Binder design against the copper chaperone PCu(A)C

A histidine on an exposed strand, with methionines and other histidines close by, marked the site on this target, the copper chaperone PCu(A)C from Oceanospirillaceae. The starting design was a 63-residue minibinder with three helices. All structures and outcomes here came from model predictions, and none from experiment.

Target sequence: MKKLLIACSLFTSASLFACEDLHIVDPYARAMPPGQPNSAAFMTLSNHGKTDVAIVSAQSSVSEVTELHTHTEVDGVMQMRQIAQIDIPAETDVHLEPGGLHVMLIGLKTTLTEGEEIDLTLNLSDGTEKQLSIPVRQVMPMRSAEHGHGHSHSHKHSH

Starting binder: MSRIERRFRGFLRPFFYFMRHNRSFREAFFRTLRRYRGLSEDEILEIAIDVMEDFLYDYYYRR

A model of the two together, with the target as the first chain:
């Protein structure tokens, strides 16, 4: 009994720790021309904890619907498919990237313009959430990544 | 075959569909290509996949 009560208290604190152990790295949404009805968000999900977590849903005020998607191959053609959750196993990184796993922003209520930020909330399997403000970016070639993470505050100590 | 070439092959059908039928896709794709100098083949394929993502929802869920 006392072990179970302590475990429940620690489990409540562990829910907070699990949230802190999942890091959202380089999140962004895609800039789109006016009138484009949909966009997507991308990021790296880094689970530093010892417990598996998942994203079970997401929302943004800029879209009517926000869904979790992946790509699967059917008859030699890639197909976009809605999925129930994005699993992030303990001590792994999961990449949300174009042509793979992603957050789909459906029915945009506003134009996503480069240089602005939008809200994105990720609901986790442990009942917690990550509330993000993410930049809107245009497509860039991979060569730009040589500047470090560029998407965070800095990549060098000399600054 | 590079990793990006293999990934792009899975999107060949929608890519050629957008190239033939979607002016907004062509404009977005070529505008991006013109913005940068000296793009490698792999960089061009990455750009193609990246630009396509925004158009793929309608491709898969609309006729």
């Amino acid at each position: 009994m006392k072990k179970l009560l302590i475990a429940c208290s620690l489990f409540t604190s562990a829910s907070l720790f699990a949230c802190e152990d999942l890091h959202i790295v380089d999140p962004y949404a895609r800039a789109m021309p006016p009138g484009q009805p949909n966009s997507a968000a991308f990021m790296t999900l880094s689970n530093h904890g010892k417990t598996d977590v998942a994203i079970v849903s997401a929302q943004s005020s800029v879209s009517e619907v926000t869904e979790l998607h992946t790509h699967t191959e059917v008859d030699g053609v890639m197909q976009m498919r809605q999925i129930a959750q994005i699993d992030i196993p303990a001590e792994t990184d999961v990449h949300l990237e174009p042509g793979g796993l992603h957050v789909m922003l459906i029915g945009l209520k506003t134009t996503l313009t480069e240089g602005e930020e939008i809200d994105l909330t990720l609901n986790l399997s442990d009942g917690t959430e990550k509330q993000l403000s993410i930049p809107v970016r245009q497509v860039m070639p991979m060569r730009s990544a040589e500047h470090g993470h560029g998407h965070s505050h800095s990549h060098k100590h000399s600054h | 075959m590079s990793r990006i070439e293999r990934r792009f092959r899975g999107f060949l059908r929608p890519f050629f569909y957008f190239m033939r039928h979607n002016r907004s896709f062509r404009e977005a794709f070529f505008r991006t290509l013109r913005r940068y100098r000296g793009l490698s083949e792999d960089e061009i394929l990455e750009i193609a996949i990246d630009v396509m993502e925004d158009f793929l929802y309608d491709y898969y869920y609309r006729r």

Each variant was built from, and compared with, the best design so far, called the parent sequence. Substituted residues always belonged to the binder, and their contact partners to the target.

Variant 1 put leucine in place of Glu53, a third-helix residue that lay against the target's Phe42 and Pro98 and hydrogen-bonded to His71, His102 and the Gly99 backbone. The substitution was predicted to impair binding severely, and no reliable complex emerged. Leucine's side chain cannot accept hydrogen bonds, so it probably left this polar pocket unsatisfied.

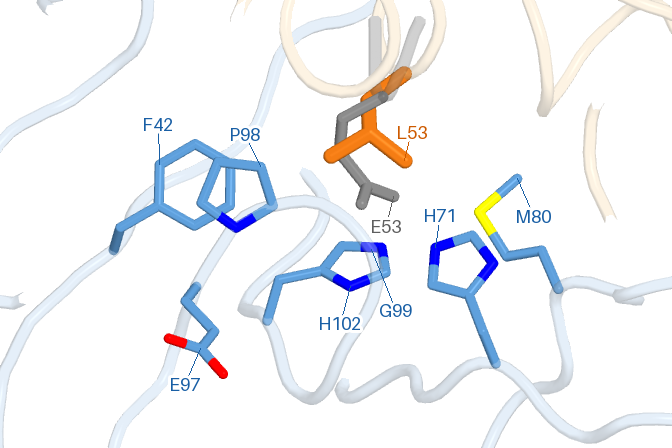
Leucine in place of Glu53 near His71 and His102, with the old side chain gray, the new one orange and target residues blue. Dashes in these pictures mark polar contacts in a single prediction; the text counts only contacts that most of the models share.

Variant 2 had threonine in place of Gly10, methionine in place of Pro14 and leucine in place of Tyr60. Gly10 and Tyr60 hydrogen-bonded to the target's Met78 backbone, Tyr60 also touched Gln79 and Met80, and Pro14 had no regular partner. The predicted effect was strongly unfavorable, with no dependable pose. Losing the tyrosine's hydrogen bond may have mattered, but the substitutions were not tested separately.

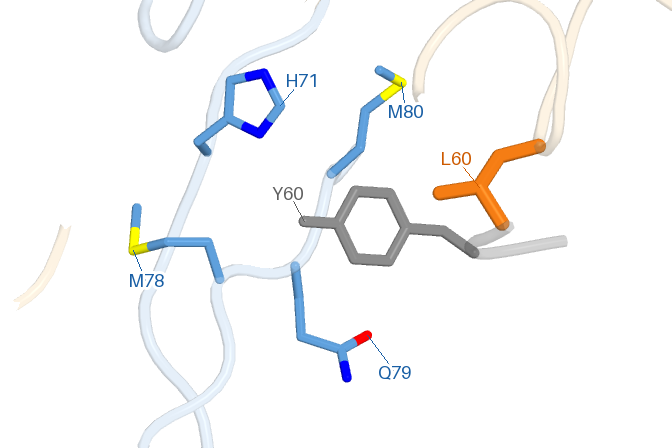
Leucine in place of Tyr60 beside Met78, Gln79 and Met80, with the variant laid onto the earlier design's pose.

Variant 3 placed leucine at Glu43, which formed a salt bridge with the target's Arg143, and tryptophan at both Tyr60 and Tyr61, the latter only grazing His69 and Met80 through Gln82. Predicted binding went sharply downward, and the binder could not be placed with confidence. Tyr60 had again lost its hydroxyl, though the missing salt bridge or added bulk could also have been responsible.

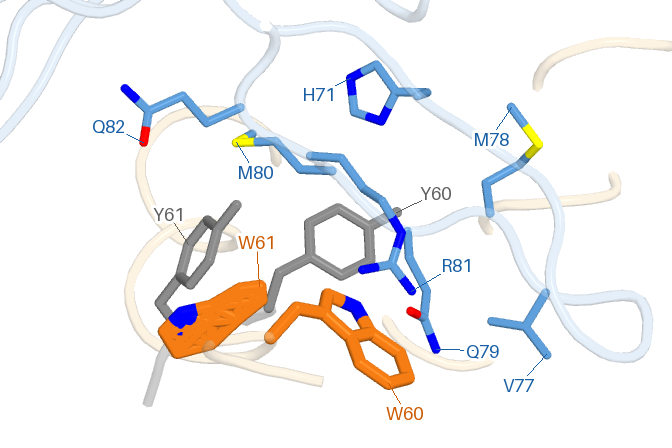
Tryptophans in place of Tyr60 and Tyr61 along target residues Val77 to Gln82.

Variant 4 used glutamate in place of Ala28, which sat in the second helix without a lasting target contact. After this substitution the binder was expected to bind more tightly, and the variant became the parent sequence. Glu28 reached the target's Pro33, so its extra length may have extended the interface.

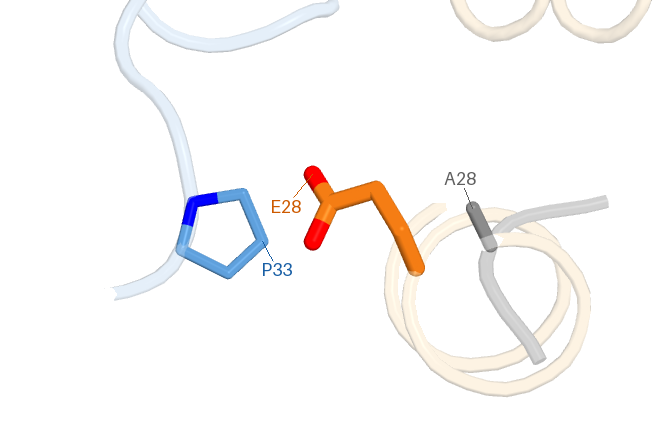
Glutamate in place of Ala28 near the target's Pro33.

Variant 5 tried leucine in place of Gly10, whose link to the target was a first-helix backbone hydrogen bond with Met78. This was predicted to impair binding, and the parent sequence stood. Leu10 kept the bond and met Glu73, Gly76 and Met78, while the binder's Glu53 lost touch with the target's Phe42. The added bulk may have shifted the binder.

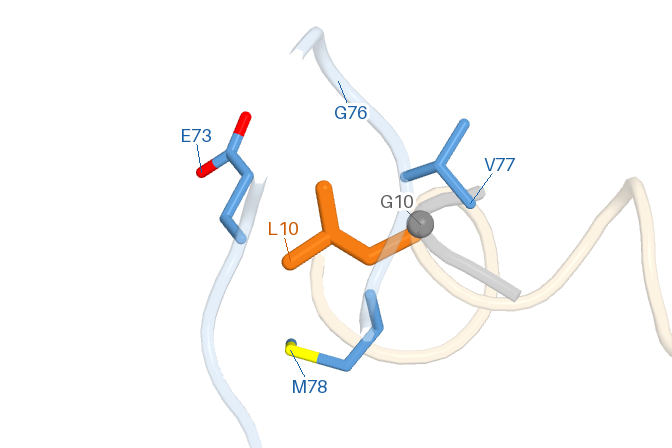
Leucine in place of Gly10 beside Glu73, Gly76 and Met78.

Variant 6 combined leucine in place of Gly10 with proline in place of Asp54 and glycine in place of Arg62. Asp54 had touched the target's Met32 and Ser39, paired with Arg30 and hydrogen-bonded to the Ala40 backbone, while Arg62 had no steady partner. The prediction was strongly favorable, and all three substitutions were carried forward. Pro54 rested against Arg30, Met32 and Ser39 without the polar bonds, and Leu10 made the same contacts as in variant 5. Elsewhere, the binder's Ser24 bonded to the target's Gln36, and its Arg35 to Glu114. Since leucine alone had hurt, the gain presumably depended on one or both accompanying substitutions, perhaps through proline reshaping the third helix.

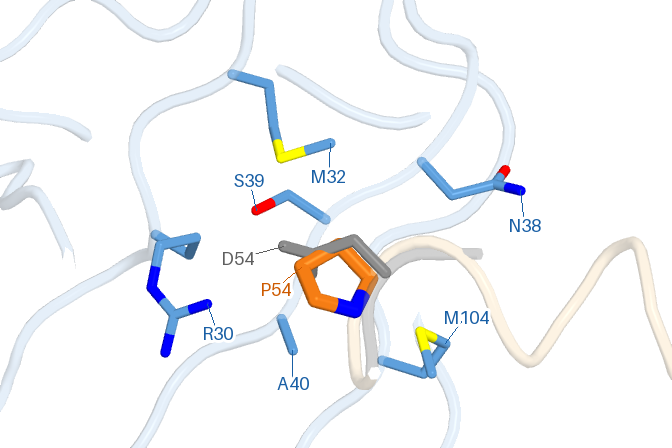
Proline in place of Asp54 among Arg30, Met32 and Ser39.

Variant 7 put alanine in place of Ser24, the second-helix residue now hydrogen-bonded to the target's Gln36. Predicted binding showed no clear movement, and serine was retained. Ala24 only brushed Gln36, while the binder's Arg31 gained a hydrogen bond to the target's Gln138. The serine's bond was apparently dispensable or compensated.

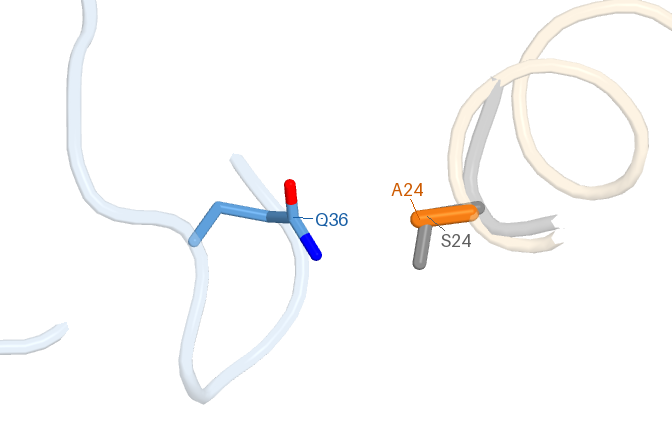
Alanine in place of Ser24 next to Gln36.

Variant 8 had phenylalanine in place of both Tyr36 and Leu39, and aspartate in place of Glu43. Loop residue Tyr36 had hydrogen-bonded to the target's Val139 backbone and touched Met140, Pro141 and Ser144; Leu39 met Pro141, and Glu43 paired with Arg143. The binder was then expected to bind more loosely, and the substitutions were dropped. Phe36 kept only Met140, Phe39 moved to Met142, and the shorter Asp43 scarcely reached Arg143. The binder's Ile47 and Val51 also left the target's Val139, suggesting a poorer fit along this loop.

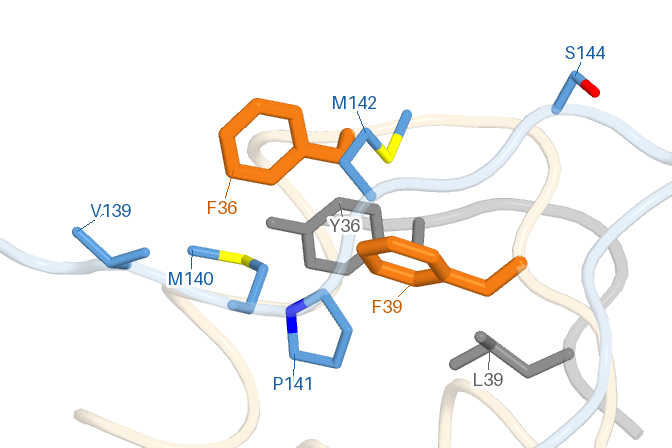
Phenylalanines in place of Tyr36 and Leu39 beside target residues Val139 to Met142.

Variant 9 introduced tyrosine in place of Arg37, threonine in place of Pro54 and glutamine in place of Leu56. Arg37 had made a backbone hydrogen bond to the target's Arg143, Pro54 lay against Arg30, Met32 and Ser39, and Leu56 against Met80. Together they were predicted to impair binding greatly, leaving no trustworthy pose. Polar side chains may have suited positions 54 and 56 poorly, but no single cause could be assigned.

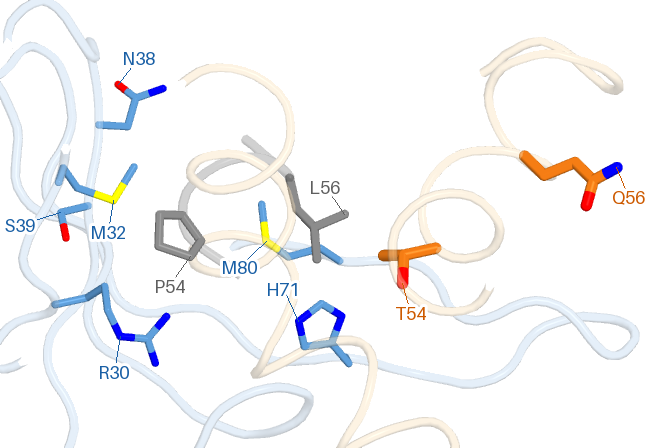
Glutamine in place of Leu56 and threonine in place of Pro54 near Met80, Arg30 and Met32, laid onto the earlier design's pose.

Variant 10 changed only the loop residue Arg37, backbone-bonded to the target's Arg143, to leucine. The computed effect was very unfavorable, and again no convincing complex formed. Leucine could in principle make the same backbone bond, so the contacts did not explain the result.

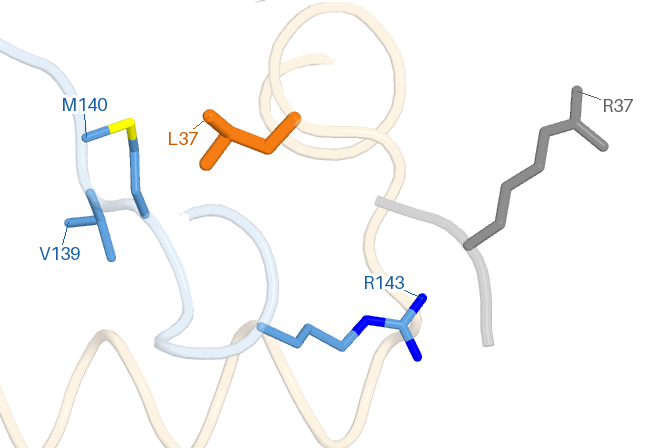
Leucine in place of Arg37 near Met140 and Arg143, laid onto the earlier design's pose.

Variant 11 put tryptophan in place of Tyr61, which by now touched the target's Met80 and hydrogen-bonded to its backbone. Predicted binding stayed about level, and tyrosine was kept. Trp61 lost the bond but spread across His69, Met80 and Arg81, plausibly an even trade.

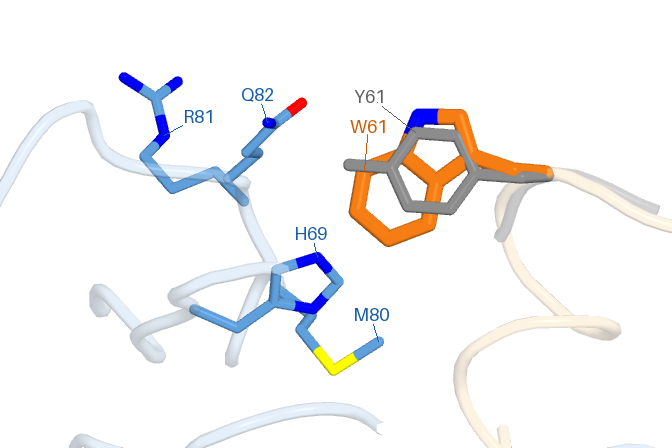
Tryptophan in place of Tyr61 beside His69, Met80 and Arg81.

Variant 12 used arginine in place of Leu56, the third-helix residue resting on the target's Met80. Afterwards the binder was expected to bind far more loosely, so leucine stayed. Arg56 still touched Met80 and hydrogen-bonded to His71, but the binder's Phe11 and Glu53 no longer packed against that histidine. The long, charged side chain seemed to intrude on an arrangement that served better without it.

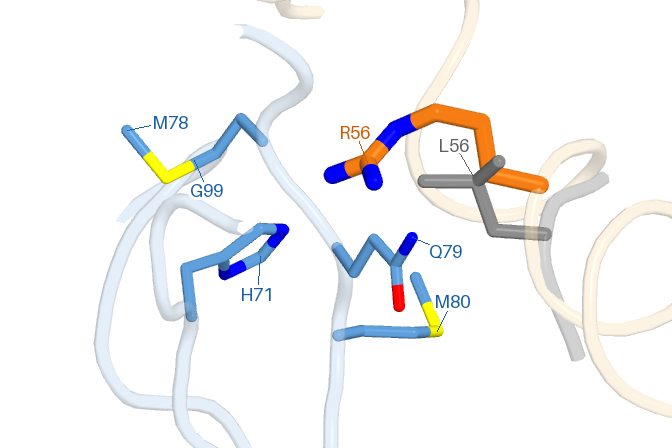
Arginine in place of Leu56 near His71 and Met80.

Variant 13 had lysine in place of Leu10, glutamine in place of Gly38 and tyrosine in place of Ile47. Leu10 had met the target's Glu73, Gly76 and Met78, Gly38 was backbone-bonded to Arg143, and Ile47 touched Val139. The set was predicted to impair binding and was not kept. Lys10 formed a salt bridge with Glu73 and Tyr47 added Pro141, but Gln38 had no steady contact and the binder's Arg35 parted from the target's Glu114. Those losses may have outweighed the gains.

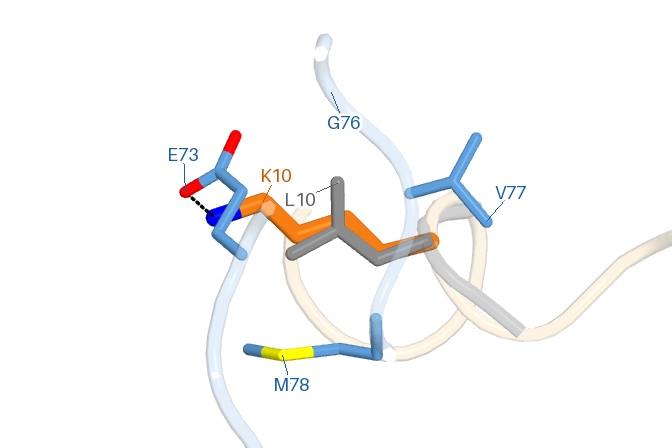
Lysine in place of Leu10 beside Glu73, Val77 and Met78.

Variant 14 put histidine in place of Leu10, arginine in place of Leu39 and methionine in place of Leu56. These leucines had lain against the target's Met78 strand, Pro141 and Met80, respectively. The prediction was strongly unfavorable, and all three leucines remained. Met56 still reached Met80, but His10 lost the backbone bond to Met78 and Arg39 found no partner. The binder's Tyr36 also slipped off the target's Met140 and Pro141, so both flanks of the interface had probably weakened.

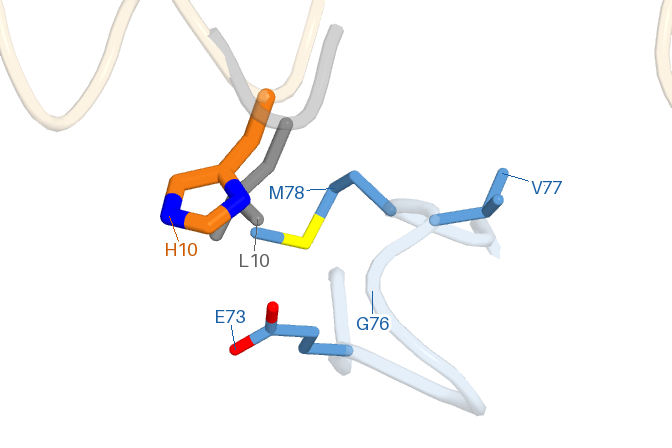
Histidine in place of Leu10 near Glu73 and Met78.

Variant 15 tried leucine in place of Arg7, a first-helix residue hydrogen-bonded to the backbone of the target's Pro98 and Gly99. Predicted binding moved neither clearly up nor down, and the parent sequence stood. Leu7 merely skimmed Met78 and Gly99, while the binder's Glu46 and Ile47 picked up the target's Met142 and Pro141, possibly offsetting the lost bonds.

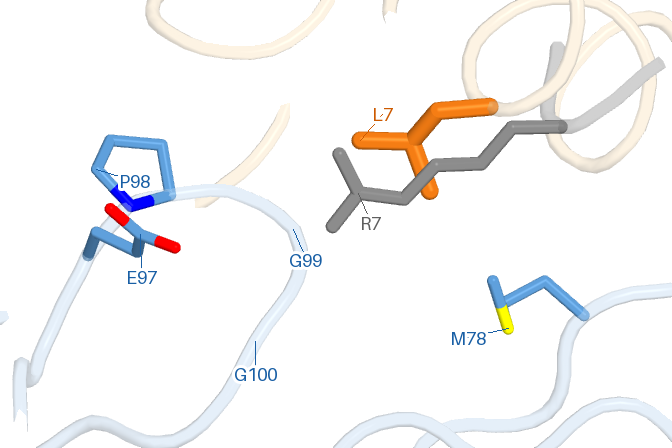
Leucine in place of Arg7 near Met78, Pro98 and Gly99.

Variant 16 had glutamate in place of Asp42, alanine in place of Asp50 and tyrosine in place of Phe55, all in the third helix. Asp42 had no steady partner, and Phe55 touched the target's Met32. Asp50 lay against Pro98 and Val139 and held Arg30 through a salt bridge and a backbone hydrogen bond. The binder was then expected to bind more tightly, and this became the parent sequence. Glu42 stayed free, Tyr55 kept Met32, and Ala50 retained everything but the salt bridge, which the binder's Glu28 took over. A small nonpolar residue may have suited Pro98 and Val139 better, although alanine was never tested alone.

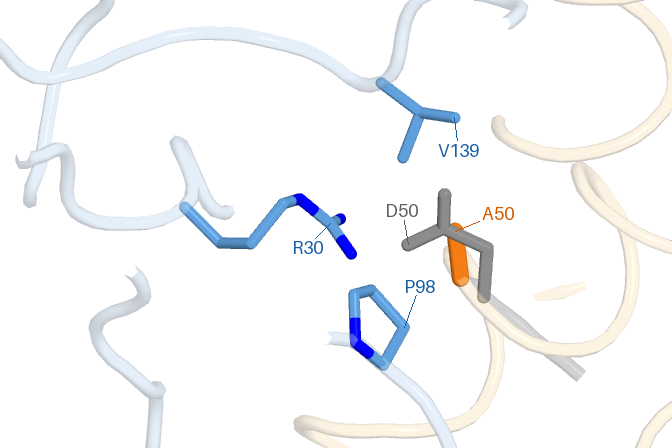
Alanine in place of Asp50 among Arg30, Pro98 and Val139.

Variant 17 put proline in place of Arg37, which in this parent sequence had no lasting target contact. The substitution was predicted to have little effect on binding, and arginine remained. Pro37 only grazed Arg143. The contrast with leucine in variant 10 could have reflected the loop's preferred shape or the changed parent sequence.

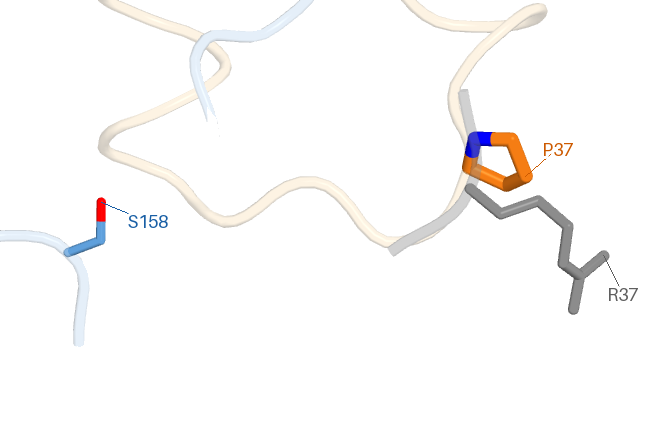
Proline in place of Arg37, with the target's Ser158.

The best design overall was variant 16, carrying Leu10, Glu28, Glu42, Ala50, Pro54, Tyr55 and Gly62. It had a confidently modelled interface and was predicted to bind far better than the starting design.

Final binder: MSRIERRFRLFLRPFFYFMRHNRSFREEFFRTLRRYRGLSEEEILEIAIAVMEPYLYDYYYGR

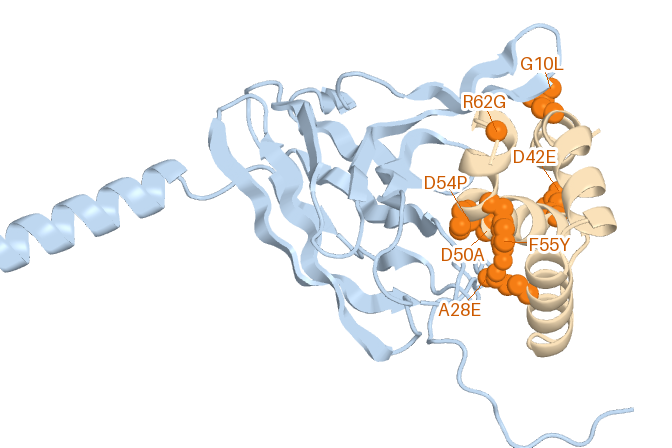
The final complex, with the target pale blue, the binder pale orange and side chains that differ from the start as orange spheres.

The predictions favored a binder whose third helix carried the interface, with glutamate at 53 bonding to the target's His71, His102 and Gly99. Leucine at 56 and tyrosines at 57 and 60 covered the target's Met80, although Tyr57 was never varied, and either tyrosine or tryptophan served at 61. Glutamate at 28 was favored on its own and ultimately paired with the target's Arg30. Alanine at 50, proline at 54 and leucine at 10 were favored only in combinations. On the flanks, the better designs kept a backbone bond from position 10 to the target's Met78, and Tyr36 and Leu39 against its Pro141 loop, while positions 7 and 24 tolerated nonpolar replacements. The predictions argued most directly against leucine at 53 or 37 and arginine at 56, and less directly against replacing Tyr60.